Biochemist: The target is bacterial pyruvate formate-lyase activating enzyme. Its site combines loops, helices and a short stretch of strand.

Target sequence: MPPLTGWVFNTQRYSLHDGAGIRTVVFLKGCPLRCAWCSNPESQHGKPEIAVDAGKCLGNTACGLCQPQCPAAALGYAPSGAIHIDRGRCRHCLQCVTHCPTRALHHFGERMTVRQVLDIVESDAIFYRRSGGGLTLSGGEPLMQGTFALALLQEAKKRNIGTLLETCGDGNWPVLREIAGYSDAIYFDVKSLDDELHRHFTLRGNRRILNNLLRLRRTFPNLPIHVRTPLIPGFNATKNAINSIVDFVLALPRVSYEILPYHRLGSDKYRLLGREYFPDEQQLQNDAAAGIIQQAKVRCGKRYGAPVSNELSV

Starting minibinder: NRLREMERRYKEAKKSLIKKAEEIRKIIKDGKSKDADTLIDEIMKAYEKLKKLYKELRELIFR

Structure prediction before any mutation:
Amino acid sequence: MPPLTGWVFNTQRYSLHDGAGIRTVVFLKGCPLRCAWCSNPESQHGKPEIAVDAGKCLGNTACGLCQPQCPAAALGYAPSGAIHIDRGRCRHCLQCVTHCPTRALHHFGERMTVRQVLDIVESDAIFYRRSGGGLTLSGGEPLMQGTFALALLQEAKKRNIGTLLETCGDGNWPVLREIAGYSDAIYFDVKSLDDELHRHFTLRGNRRILNNLLRLRRTFPNLPIHVRTPLIPGFNATKNAINSIVDFVLALPRVSYEILPYHRLGSDKYRLLGREYFPDEQQLQNDAAAGIIQQAKVRCGKRYGAPVSNELSV
Amino acid sequence: NRLREMERRYKEAKKSLIKKAEEIRKIIKDGKSKDADTLIDEIMKAYEKLKKLYKELRELIFR
């Protein structure tokens, strides 16, 4: 039987901020959300995605190796002479990528076996034991590759590697429940309690997300859960929006909370993928953000901040 | 200003941690695991220092 595989778009070693200790973060492709501020836009499509770095293209006059390789006739040349891709026609077969000598055409997403991923993760195991770290599954949304995500966590536990899931919570509850059973901790994103606003900025409602958080706490009373909110100008960066999230979190027993700073990371990736980047950074000053965060810290008390270990706090 | 200087210090400390971690992995791969124990202790001290720098950096960002 062929080994179980999934689509991985990045592995980040020596991560210090995606769970307790020193961790290796494995980023899985696929996401149900289309967050306007997403720092990993390459995760949103579930299959490999072709990136175009036009500046590296030798042009149609000096090259042309990729165009005959496209069975969908999706490749052409811009007036500048650089390669252009019709993303509506592209079938993501990657034939053109393998024939591009400069990697002006390259891709996000590698097909990997569970063994291949865990061999990478295990290479740093000596640091996990000393720091309380391990494997963090992230991405887009690991629930979109539920069978692969589950197998990764199971193999990690078999190798005595700590496990943490980062999730937006927008997935099938039975899948999340099974994965949570192999997670030592969950970092759970809650972006807004306003369902219509959530739909506007992420193209999905928040009701399944919030229901799944309630179900997690109910089903796993001792599982460490850390709720995070990225502070996004023009979306949730108000005292009222954040206070409503804090009140929701505080109603759940033994859940910690943290506001994540907004950063414009990943804007270059939008260019490589031919996508527009949204956020208006002129809308929020450091003083306004500090006030919102300070109020959240006061309201949460000891429940504010990432857990030092994956142990249940209070 | 102060924020930019703290970001620089954090990035430099993280690069140093990664460099030391790669050296330790090479020593272990070469079968010199006894030589690695002292270096692992140094890595854990560097990790704790980096955690402190990150906490200070976050306080500056969110003041």

Structural biologist: The binder's two helices lie across that site. Every structure and outcome here is predicted by a model, not measured.

Biochemist: The starting design is the current lead. What about changing its methionine 44 to glutamate and phenylalanine 62 to tyrosine?

Structural biologist: That ranks worse. Met44 normally rests against target Arg130 and Ser131, and Phe62 against target Pro261 and Ile293. Added polarity may spoil this packing, but the variant cannot be placed reliably.

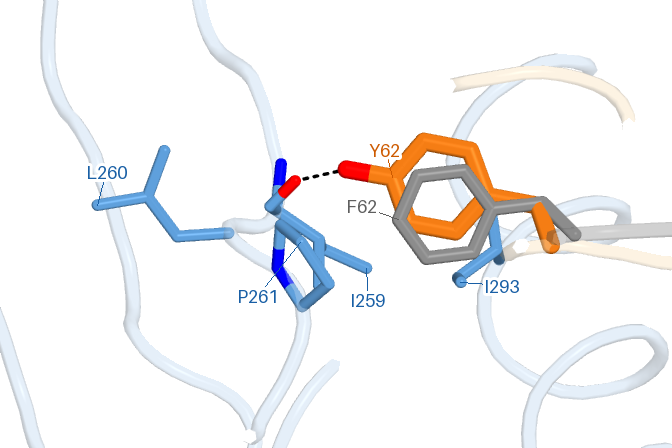
Phenylalanine 62 to tyrosine near target Pro261 and Ile293, with the old side chain gray, the new orange and target residues blue. Throughout, dashed lines are the polar contacts of just the one model drawn; a bond that most other predictions lack is treated as absent in the text.

Biochemist: Tyrosine 54 to arginine, with arginine 63 to methionine?

Structural biologist: The pair is predicted to be tolerated, without displacing the lead. Arg54 still meets target His17, adding a hydrogen bond, while position 63 loses only a glancing contact with target Ala290.

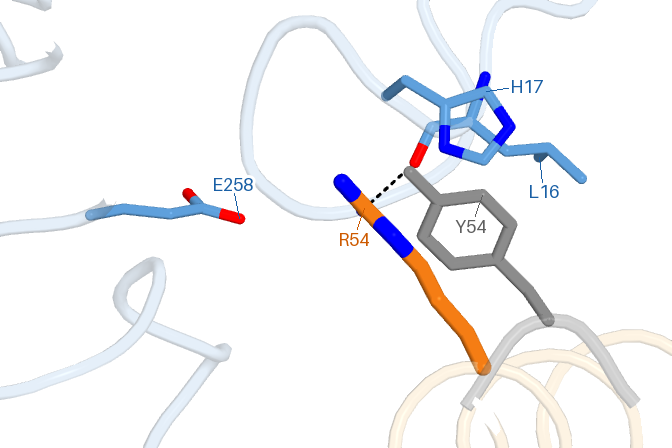
Tyrosine 54 to arginine beside target His17.

Biochemist: Tyrosine 10 to isoleucine and isoleucine 40 to glutamate?

Structural biologist: This round is computed to be unfavorable, with no dependable pose. Isoleucine cannot reproduce Tyr10's hydrogen bond to target His17, and glutamate may replace Ile40's packing against target Arg130 poorly, despite its complementary charge.

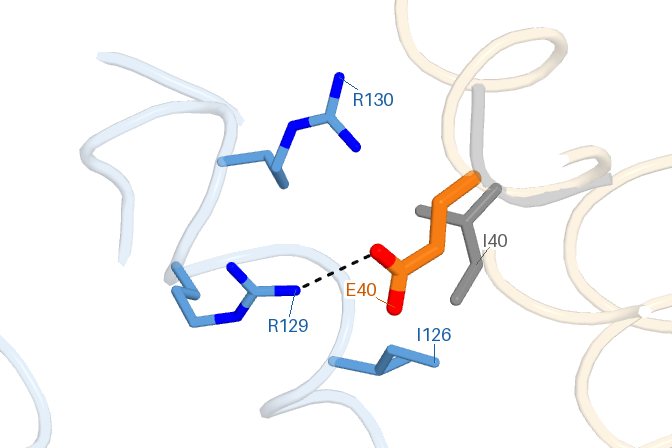
Isoleucine 40 to glutamate near target Ile126 and Arg130.

Biochemist: How about isoleucine 24 to valine and arginine 25 to lysine?

Structural biologist: That ranks far better and becomes the current lead. Val24 lets go of target Phe127. Lys25 keeps the salt bridge to target Asp124, trades a hydrogen bond with target Tyr14 for one with the Ser123 backbone, and lies against target Ile126 and Phe127. Binder Asp37 also gains a salt bridge to target Arg130. The slimmer lysine may fit better, though neither substitution is tested alone.

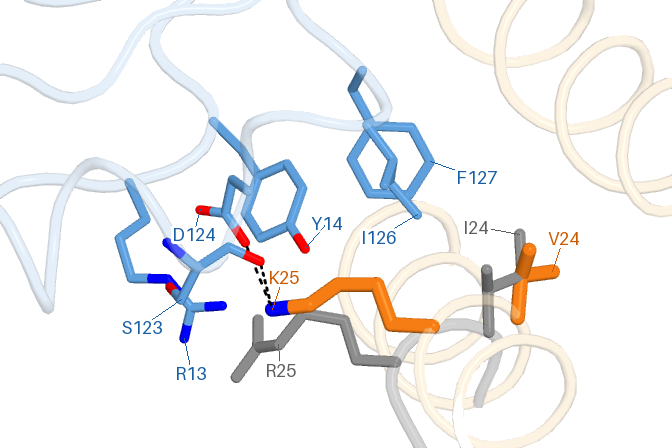
Arginine 25 to lysine and isoleucine 24 to valine near target Asp124 and Phe127.

Biochemist: Aspartate 41 to tryptophan, with arginine 63 to asparagine?

Structural biologist: The variant is predicted to bind worse. Position 41 loses its salt bridge to target Arg130, and tryptophan finds no lasting contact instead. That seems the likelier cause, since position 63 only grazes the target either way.

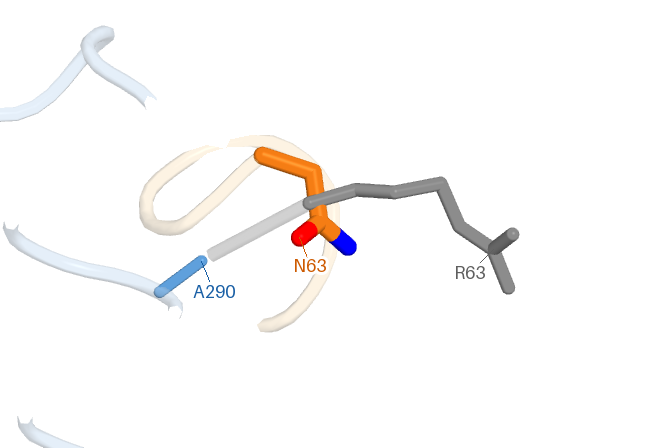
Arginine 63 to asparagine near target Ala290.

Biochemist: Lysine 25 to arginine and aspartate 37 to arginine?

Structural biologist: Together they are predicted to be very damaging. Arg25 still pairs with target Asp124 but loses lysine's packing and backbone hydrogen bond. Arg37 gives up the salt bridge to target Arg130, which may now repel it.

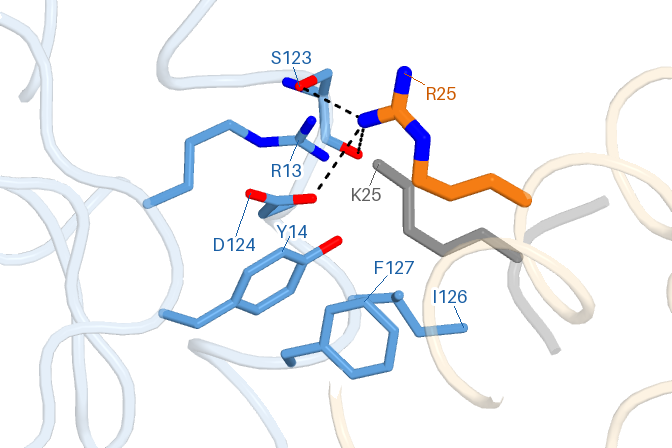
Lysine 25 to arginine near target Ser123 and Asp124.

Biochemist: What follows from lysine 14 to methionine and glutamate 22 to arginine?

Structural biologist: The design ranks far worse, and its placement is uncertain. Binder Lys14 hardly reaches the target, but Glu22 pairs with target Arg13 and hydrogen-bonds to target Tyr14. Reversing that charge plausibly turns attraction into repulsion.

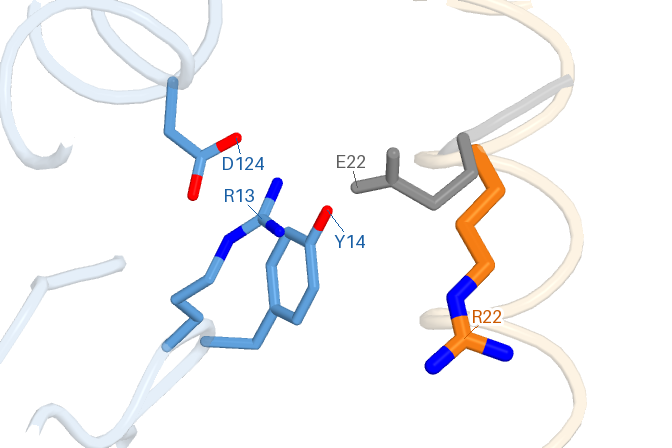
Glutamate 22 to arginine near target Arg13 and Tyr14.

Biochemist: And isoleucine 18 to valine with glutamate 22 to asparagine?

Structural biologist: That is computed to be unfavorable. Val18 maintains the packing against target Tyr14, and Asn22 hydrogen-bonds to target Arg13 and Tyr14. The salt bridge is gone, however, suggesting that neutral hydrogen bonds cannot replace the charge.

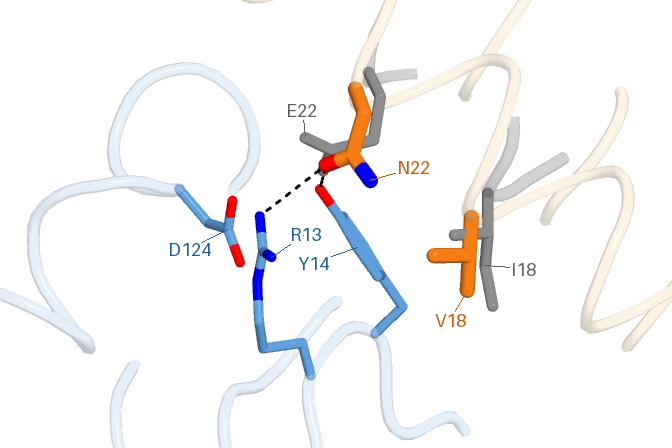
Glutamate 22 to asparagine and isoleucine 18 to valine near target Arg13 and Tyr14.

Biochemist: Lysine 14 to tyrosine and lysine 51 to leucine?

Structural biologist: This round is predicted to be advantageous, and both carry forward. Binder Tyr14 turns a marginal contact into packing against target Tyr14 and Leu16, plus a hydrogen bond to that tyrosine's backbone. Position 51, previously unengaged, brushes target Leu16 and His17, and binder Leu17 now reaches target Leu16. Fuller coverage of this loop may explain the gain.

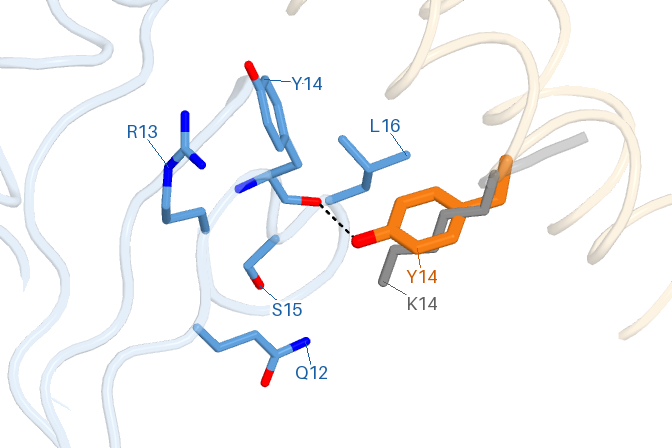
Lysine 14 to tyrosine beside target Tyr14 and Leu16.

Biochemist: Lysine 25 to arginine, now with tyrosine 54 to isoleucine?

Structural biologist: It is predicted to bind far worse. No trustworthy pose emerges, but the pair may disturb both Lys25's fit around target Asp124 and Tyr54's ring contact with target His17.

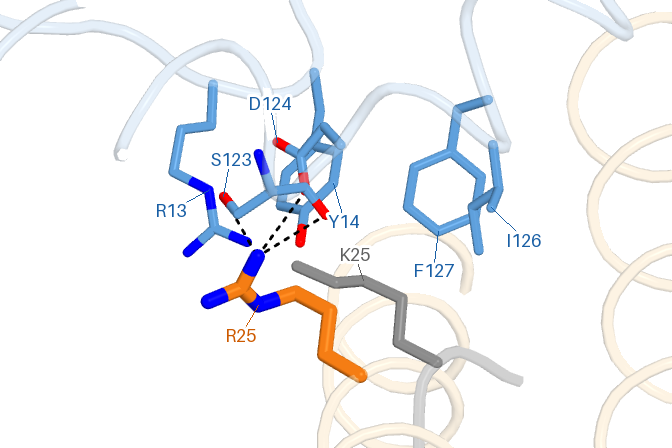
Lysine 25 to arginine near target Asp124 and Phe127.

Biochemist: Aspartate 37 to phenylalanine and leucine 51 to histidine?

Structural biologist: They are predicted to destabilize the complex. Phe37 forfeits the salt bridge to target Arg130 without a steady replacement, probably the main cost. His51 merely exchanges faint contacts with target Leu16 and His17 for one with Glu311.

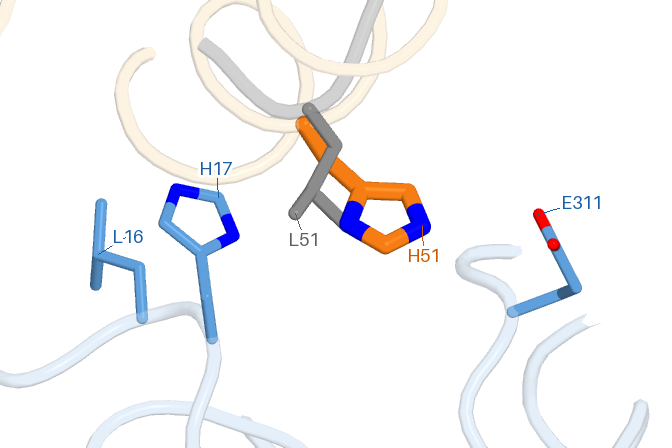
Leucine 51 to histidine near target Leu16, His17 and Glu311.

Biochemist: What about lysine 25 to tyrosine and isoleucine 43 to phenylalanine?

Structural biologist: That is computed to be strongly unfavorable. Tyr25 reduces the salt bridge with target Asp124 to a hydrogen bond, and binder Glu22 loses its bonds to target Arg13 and Tyr14. Phe43 reaches target Ile22 as well as Phe127, apparently too little compensation.

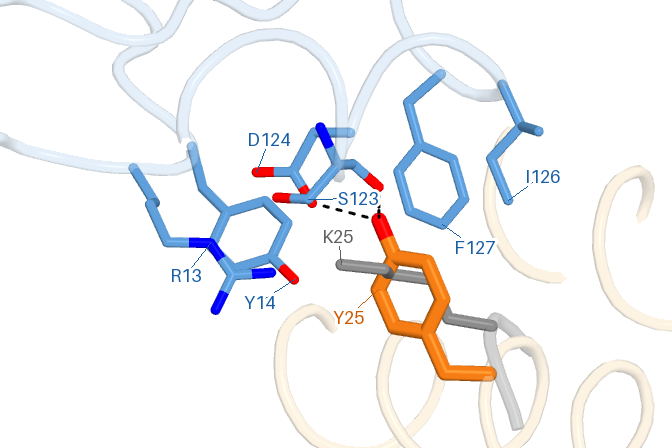
Lysine 25 to tyrosine near target Ser123, Asp124 and Phe127.

Biochemist: Alanine 21 to glutamate and methionine 44 to arginine?

Structural biologist: The pair ranks far worse, with no reliable placement. In the lead, Ala21 nestles against target Tyr14 and Phe127, and Met44 against target Phe127, Arg130 and Ser131. Charged groups probably suit these packed positions poorly.

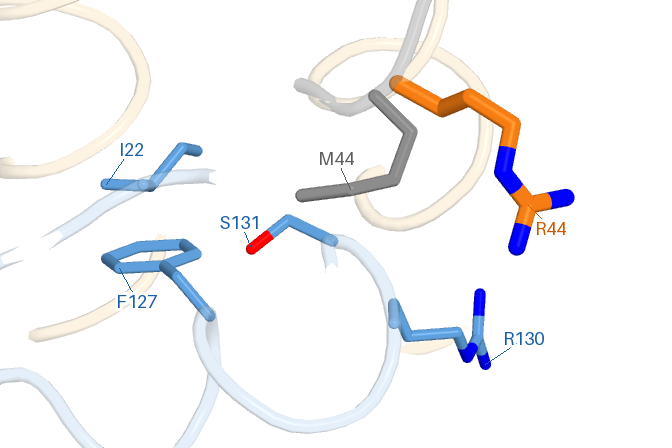
Methionine 44 to arginine, overlaid on the earlier design's pose, near target Phe127 and Arg130.

Biochemist: Leucine 17 to phenylalanine and glutamate 48 to tyrosine?

Structural biologist: These are predicted to stabilize the complex, giving a new lead. Where Leu17 meets only target Leu16, Phe17 spans target Tyr14, Leu16 and Ile22, plausibly filling this hydrophobic patch better. Tyr48 skims target Arg130, whereas Glu48 has no steady partner. Binder Lys25 also gains contacts with target Ser123.

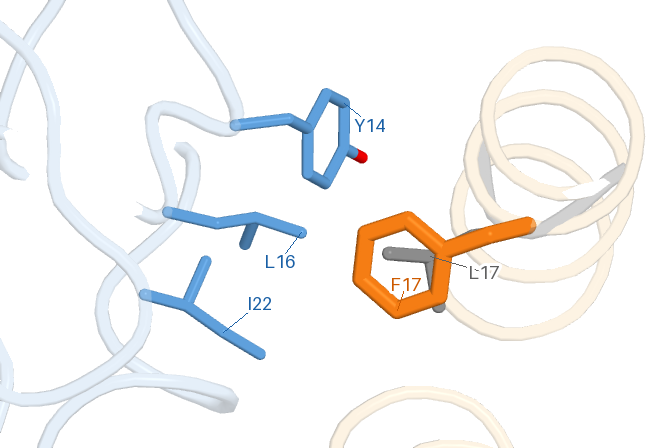
Leucine 17 to phenylalanine near target Tyr14, Leu16 and Ile22.

Biochemist: Isoleucine 18 to valine, with tyrosine 54 to histidine?

Structural biologist: That ranks about the same, so the lead stays. Both smaller side chains keep their partners, target Tyr14 and His17 respectively.

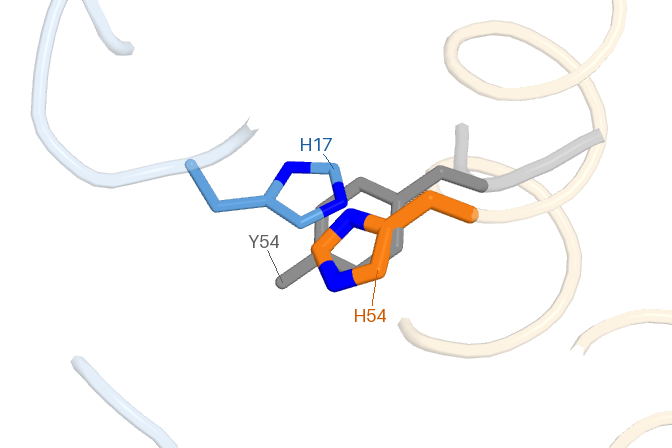
Tyrosine 54 to histidine beside target His17.

Biochemist: And tyrosine 54 to histidine with phenylalanine 62 to leucine?

Structural biologist: This is predicted to be tolerated, with no gain, and is not kept. His54 stays against target His17. Leu62 retains target Ile293 and swaps Pro261 for Ala290, so a ring seems dispensable there.

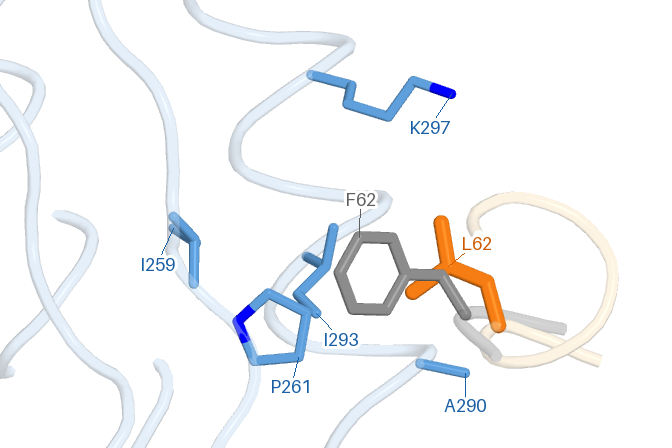
Phenylalanine 62 to leucine near target Pro261, Ala290 and Ile293.

Biochemist: Which design ranks best overall?

Structural biologist: The one combining lysine 14 to tyrosine, leucine 17 to phenylalanine, isoleucine 24 to valine, arginine 25 to lysine, glutamate 48 to tyrosine and lysine 51 to leucine. It ranks far better than the start, with a confidently predicted interface.

Final sequence: NRLREMERRYKEAYKSFIKKAEEVKKIIKDGKSKDADTLIDEIMKAYYKLLKLYKELRELIFR

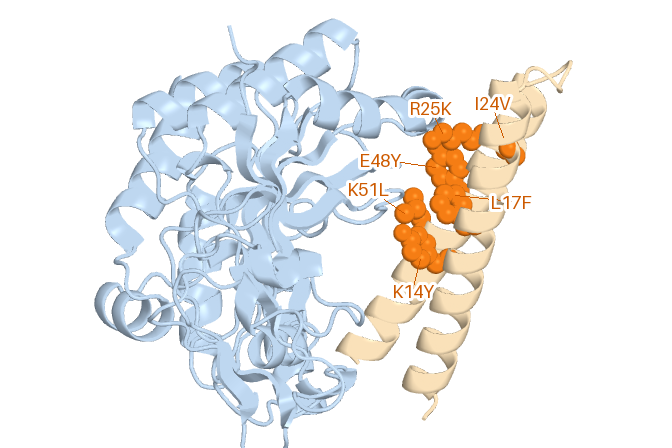
The final complex, target pale blue and binder pale orange, with substituted side chains as orange spheres.

Biochemist: So what does this target want from a binder?

Structural biologist: Because substitutions come in pairs, individual preferences are inferred. The predictions favor aromatics at binder positions 14 and 17 against the target's Leu16 loop, a small residue at 21, and nonpolar packing from 18, 40, 43, 44 and 62. They also favor matched charges: Glu22 for target Arg13, Lys25 for target Asp124, and Asp37 and Asp41 for target Arg130. Binder Tyr10, Tyr47, Arg58 and Glu59 supply further polar contacts, while 18, 54 and 62 allow some variation.

The predictions argue against removing or reversing those matched charges, putting arginine or tyrosine at 25, and introducing charge at 21, 40 or 44.